# Fitting a nanobody to a dehydratase surface

How do you grip a protein surface where greasy side chains lie beside charged ones? This site on (3R)-hydroxymyristoyl-ACP dehydratase from *Enhygromyxa salina* presents leucine, methionine and phenylalanine on its strands, with acids and arginines close by. A binder must cover the nonpolar patches without leaving polar groups buried and unpaired.

Target sequence: MPTKRVAPASGPALDQPLPPVAELLPHEPPMILIDELVEWSPTRSLVRAEVRASGPFTLTGELPGEVGGQVPATVLLEYMAQAIAAAEGMRGRGEARAPGLLLGTRELELDTPAIAVGDTLEIRVEHSFSDPDSGLACYDCEVHGSGQRLAAARVNVMLAPELPQRVKGGLNS

Starting nanobody (VHH): QVQLQESGGGLVQPGGSLRLSCAASGSISGIFAMGWYRQPPGKQREWVATIFDEDMTRYADSVKGRFAISRDNAKNTVYLQMNDLKPEDTAVYYCNAFDDGGMSWGQGTQVTVSS

All structures and binding effects here are computed, and none is measured. Numbering runs sequentially along each chain, without an antibody scheme. Target residues are labelled as such, and all others belong to the binder. Each design mutates the best one so far, called the reference, in its recognition loops, CDR1 to CDR3.

## Design 1: proline in place of Met56, serine in place of Thr57

In CDR2, Met56 rests on target Pro164 and Gln165, while Thr57 hydrogen-bonds to the latter's backbone. Would you expect these mutations to raise or lower predicted binding?

Result: Lower it, most likely. No reliable pose emerges. Proline may distort the backbone pairing, but serine could also be responsible.

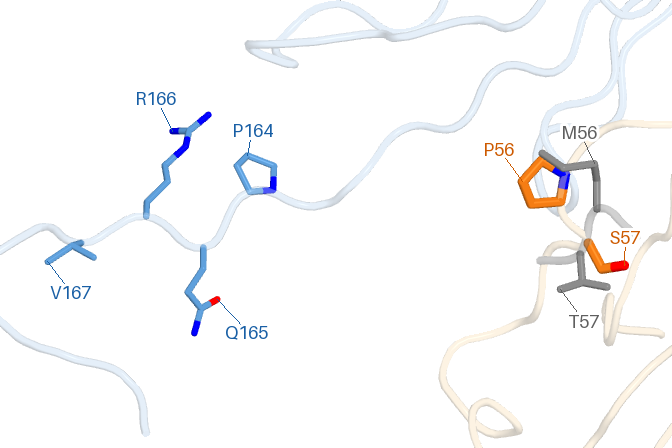
Proline and serine in place of Met56 and Thr57 near target Pro164 to Val167, with old side chains gray, new ones orange and target residues blue. The close-ups each come from a single predicted structure, whose polar contacts are dashed; some don't hold up in repeat predictions, and the text doesn't count them.

## Design 2: valine in place of Phe98

Phe98 in CDR3 lies against target Leu136 and Cys138. For predicted binding, do we keep valine or toss it?

Result: Toss; predicted binding worsens. The binder's placement is uncertain, but valine is plausibly too short to cover this nonpolar patch.

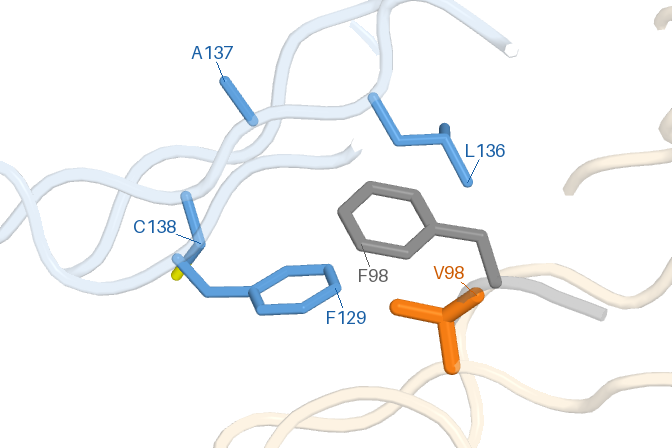
Valine in place of Phe98, with target Phe129, Leu136 and Cys138.

## Design 3: tyrosine in place of Gly30, methionine in place of Asp100

Gly30 in CDR1 and Asp100 in CDR3 both graze target Arg106, and Asp100 also brushes target Arg154. Where does this design land relative to the reference?

Result: Far below it, by prediction, with no dependable pose. Removing an acid near arginines could hurt, as could adding bulk at a glycine.

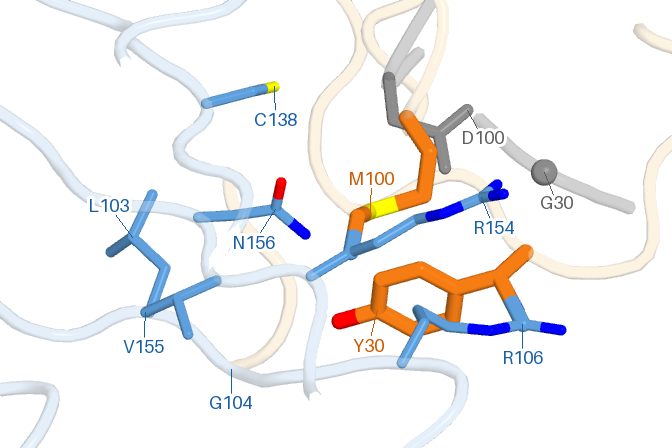
Tyrosine and methionine in place of Gly30 and Asp100, with target Arg106 and Arg154.

## Design 4: alanine in place of Phe52, asparagine in place of Asp53

In CDR2, Phe52 contacts target Leu101, Leu103, Met158 and Pro164, while Asp53 has no steady partner. Should these mutations raise or lower predicted binding?

Result: Raise it, most likely, and this becomes the reference. Ala52 still meets target Leu103 and Met158, and Asn53 hydrogen-bonds to that leucine's backbone. The binder shifts, giving up backbone pairing with target Gln165 and Val167. Reduced bulk or the new bond may allow a better fit, but neither mutation is tested alone.

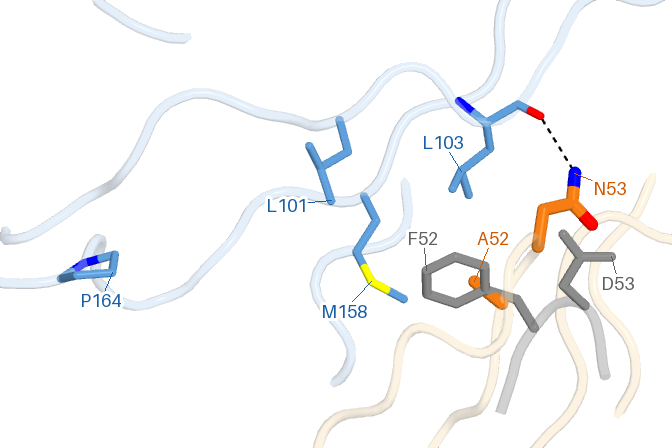
Alanine and asparagine in place of Phe52 and Asp53, with target Leu101, Leu103 and Met158.

## Design 5: glutamate in place of Asp99, leucine in place of Gly101

Neither original CDR3 residue touches the target consistently. Keep the pair or toss it?

Result: Either; predicted binding is about the same, so the reference stays. Glu99 only skims target Cys138, and the new leucine skims target Arg154, probably burying too little to matter.

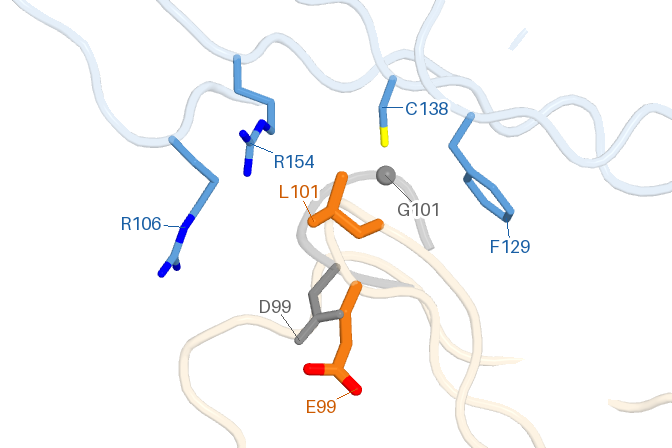
Glutamate and leucine in place of Asp99 and Gly101, with target Cys138 and Arg154.

## Design 6: leucine in place of Ala33, phenylalanine in place of Asp100

Ala33 in CDR1 sits against target Leu136. Asp100 now forms a salt bridge with target Arg106, though it also lies near the like-charged target Glu107. Does this design land above or below the reference?

Result: Far below it in predicted binding, and no trustworthy pose is found. Phenylalanine cannot form the salt bridge, and leucine may crowd a tight spot; either could explain the drop.

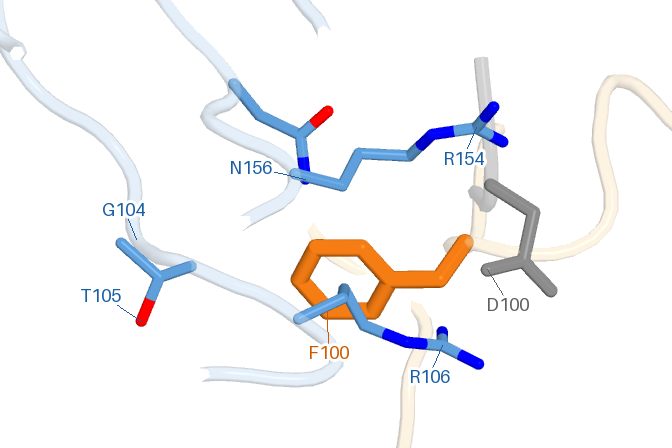
Phenylalanine in place of Asp100, laid onto the earlier pose near target Arg106 and Arg154.

## Design 7: leucine in place of Phe32

Phe32 in CDR1 leans on target Leu103 and Asn156. Would leucine raise or lower modelled binding?

Result: Neither; predicted binding stays similar, and Phe32 remains. Leu32 retains only target Asn156, but the pose shifts and Phe98 reaches target Leu103, perhaps compensating.

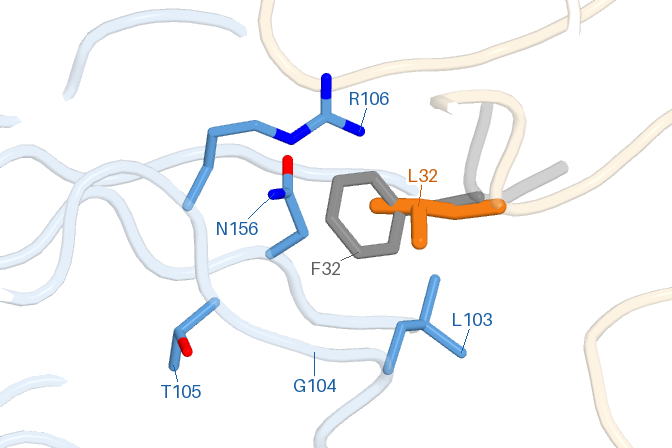
Leucine in place of Phe32, with target Leu103 and Asn156.

## Design 8: asparagine in place of Asp100, tyrosine in place of Gly101

Asp100 pairs with target Arg106, while Gly101 has no lasting contact. Are these mutations ones to keep or toss?

Result: Either; modelled binding hardly moves, and the reference stands. Asn100 loses the salt bridge but lies against target Arg106 and Arg154 and hydrogen-bonds to target Asn156. Tyr101 makes only glancing contacts. A neutral polar group may therefore serve at position 100.

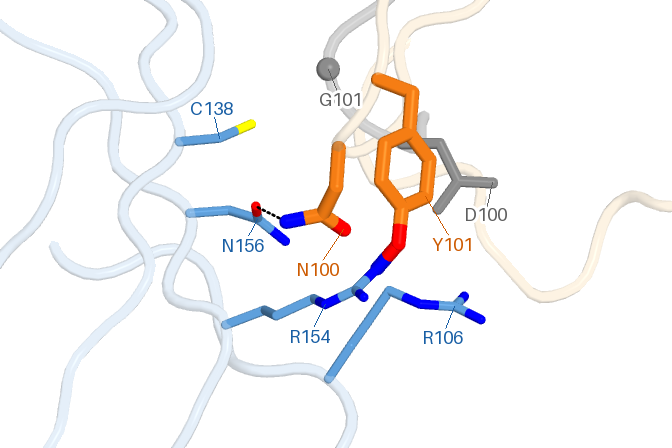
Asparagine and tyrosine in place of Asp100 and Gly101 near target Arg106, Arg154 and Asn156, with the old binder laid onto the new pose.

## Design 9: tyrosine in place of Met56

In the current pose, Met56 rests against target Leu101. Where does tyrosine put the design relative to the reference?

Result: Above it, by prediction, so Tyr56 carries forward. Its ring spans target Leu101, Met158 and Ala160. The pose shifts, adding salt bridges from Arg58 to target Glu162 and from Asp99 to target Arg106. Broader nonpolar coverage is a likely reason for the gain.

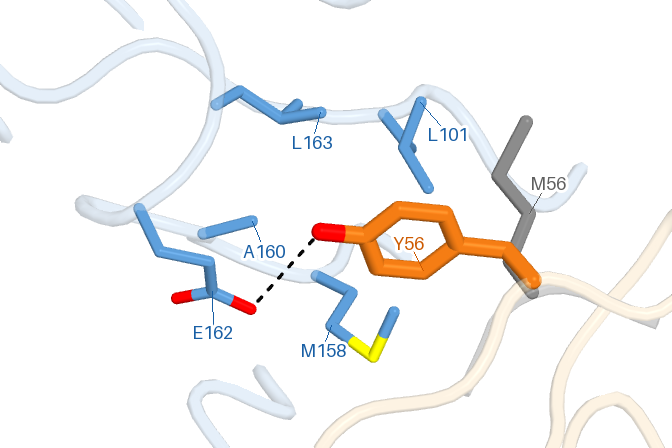
Tyrosine in place of Met56, with target Leu101, Met158 and Ala160.

## Design 10: threonine in place of Glu54, phenylalanine in place of Met103

Glu54 in CDR2 lacks a stable contact, and Met103 in CDR3 meets target Phe129 and Asp131. Should we expect binding to rise or fall?

Result: Rise, most likely, and both mutations join the reference. Phe103 holds the same partners and adds target Leu136, while Thr54 brushes target Leu101 and Leu103. The ring may fill the patch better, though removing the acid could also help.

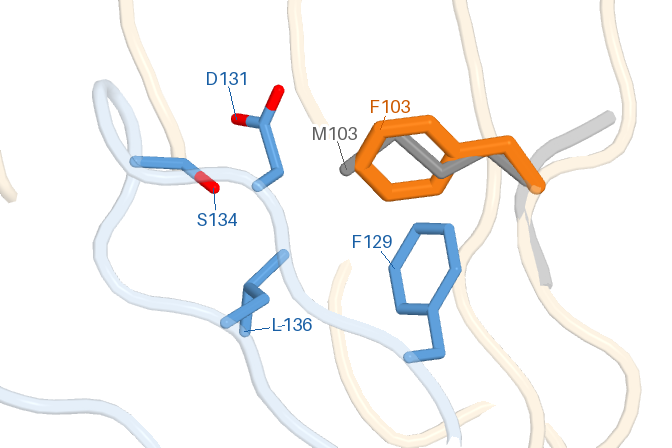
Phenylalanine in place of Met103, with target Phe129, Asp131 and Leu136.

## Design 11: histidine in place of Phe32

Phe32 now covers target Leu103, Gly104, Thr105 and Asn156. Keep histidine or toss it?

Result: Toss; computed binding weakens. His32 hydrogen-bonds to target Asn156 and the backbone of target Leu103, but contact with target Thr105 disappears, as does the Asp99 salt bridge. The new bonds may not repay the cost of stripping water from a polar ring.

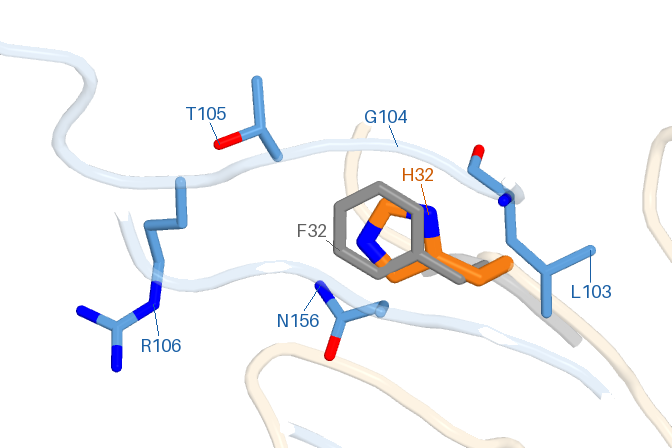
Histidine in place of Phe32, with target Leu103, Thr105 and Asn156.

## Design 12: tyrosines in place of Phe32 and Arg58

Phe32 covers the same patch. Arg58 in CDR2 hydrogen-bonds to the target backbone at Asp133 and Ser134, lies along target Met158 and Ala160, and pairs with target Glu162. Where does this design land?

Result: Below the reference, as modelled. Tyr58 still packs but makes none of arginine's polar bonds, Tyr32 misses target Thr105, and the Asp99 salt bridge is lost. Either mutation may carry the cost.

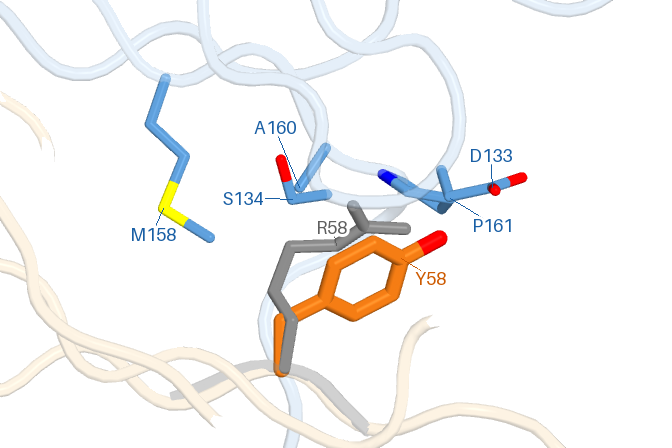
Tyrosine in place of Arg58 near target Ser134, Met158 and Ala160, with the old binder laid onto the new pose.

## Design 13: threonines in place of Ile28 and Asp99

Ile28 in CDR1 has no regular target partner, while Asp99 forms a salt bridge with target Arg106. Would these mutations raise or lower computed binding?

Result: Neither, most likely, and the reference holds. Neither threonine engages the target steadily. The bridge seems dispensable, perhaps because Asp100 pairs with the same arginine in the reference.

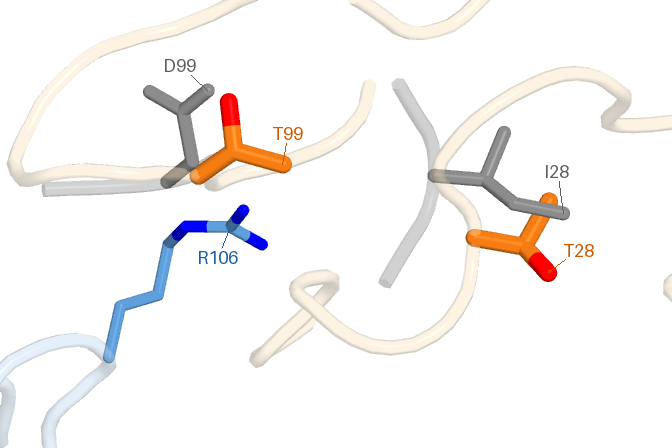
Threonines in place of Ile28 and Asp99, with target Arg106.

## Design 14: threonine in place of Ile28, glutamine in place of Gly102

Ile28 still lacks a partner, and Gly102 in CDR3 just reaches target Phe129. Keep or toss?

Result: Either; expected binding is essentially unchanged, so neither mutation carries forward. The new residues find no steady contacts, and gains and losses elsewhere appear to cancel.

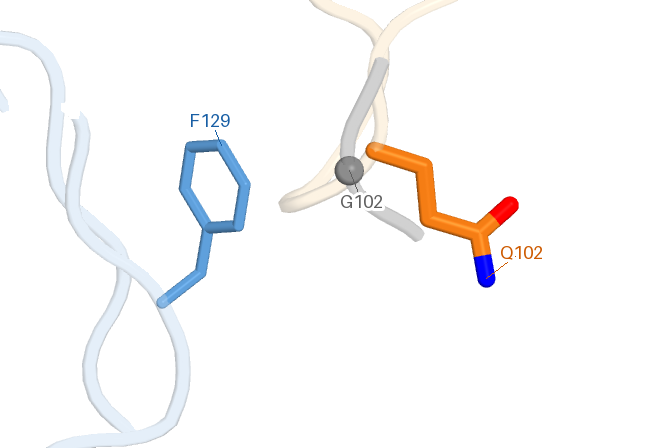
Glutamine in place of Gly102, with target Phe129.

## Design 15: tryptophan in place of Ala52, tyrosine in place of Phe103

Ala52 touches target Met158, and Phe103 sits against target Phe129, Asp131 and Leu136. Where does this pair land against the reference?

Result: Below it, by prediction. Trp52 reaches more of the target, and Tyr103 adds hydrogen bonds to target Asp131 and Ser134. However, Asn53 loses its bond to the target backbone, and Phe32 loses target Leu103 and Thr105. Tryptophan may displace its neighbors, although tyrosine's share is unknown.

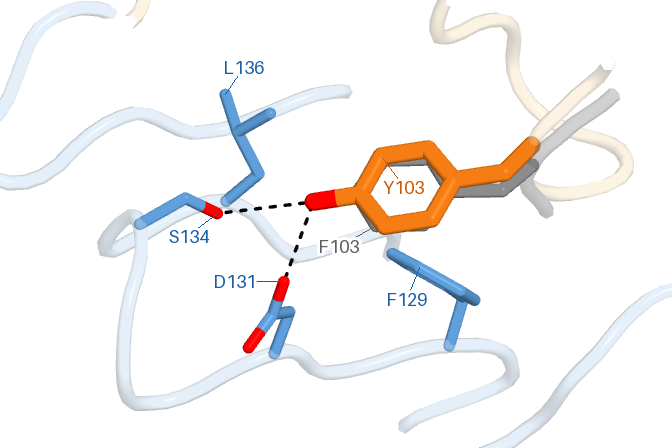
Tyrosine in place of Phe103, with target Phe129, Asp131, Ser134 and Leu136.

## Design 16: asparagine in place of Thr54, arginine in place of Tyr56

Thr54 lightly touches target Leu101 and Leu103, while Tyr56 covers target Leu101, Met158, Ala160 and Leu163. Is binding expected to rise or fall?

Result: Fall, most likely. Asn54 stays peripheral, while Arg56 lets go of target Ala160 and Leu163. A flexible, charged side chain probably suits this greasy patch less than a ring, though the mutations are not separated.

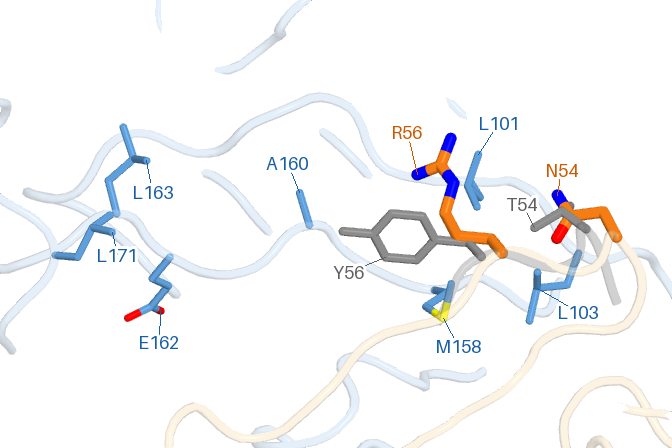
Asparagine and arginine in place of Thr54 and Tyr56, with target Leu101, Met158, Ala160 and Leu163.

## What this target wants

Design 10 is the best overall, with predicted binding far better than the start. It carries Ala52, Asn53, Thr54, Tyr56 and Phe103.

Final sequence: QVQLQESGGGLVQPGGSLRLSCAASGSISGIFAMGWYRQPPGKQREWVATIANTDYTRYADSVKGRFAISRDNAKNTVYLQMNDLKPEDTAVYYCNAFDDGGFSWGQGTQVTVSS

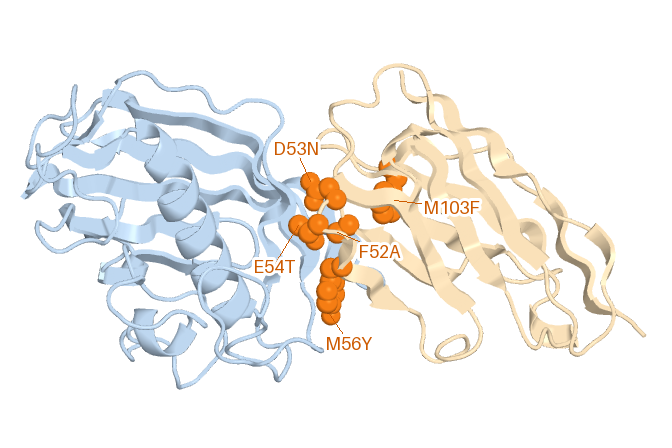
The final complex, with the target pale blue, the binder pale orange and side chains that differ from the start as orange spheres.

The predictions favor rings over the nonpolar patches: Tyr56 on target Leu101, Met158 and Ala160, and Phe98 and Phe103 on target Phe129 and Leu136. They favor a nonpolar residue at position 32, where leucine matches phenylalanine in an earlier reference. Paired mutations suggest keeping positions 33 and 52 small.

Around this core, the favored model places Asn53 against the target backbone, Arg58 against both backbone and target Glu162, and a small polar residue at position 100 beside target Arg106. Framework residues Tyr37 and Trp47 hold the target's Asp131 to Ser134 stretch.

The predictions disfavor valine at 98 and histidine at 32. Less certainly, they discourage greasy residues at 100, proline or arginine at 56, and tyrosine at 58. Extra hydrogen bonds alone do not ensure better predicted binding, so check what packing each mutation gives up.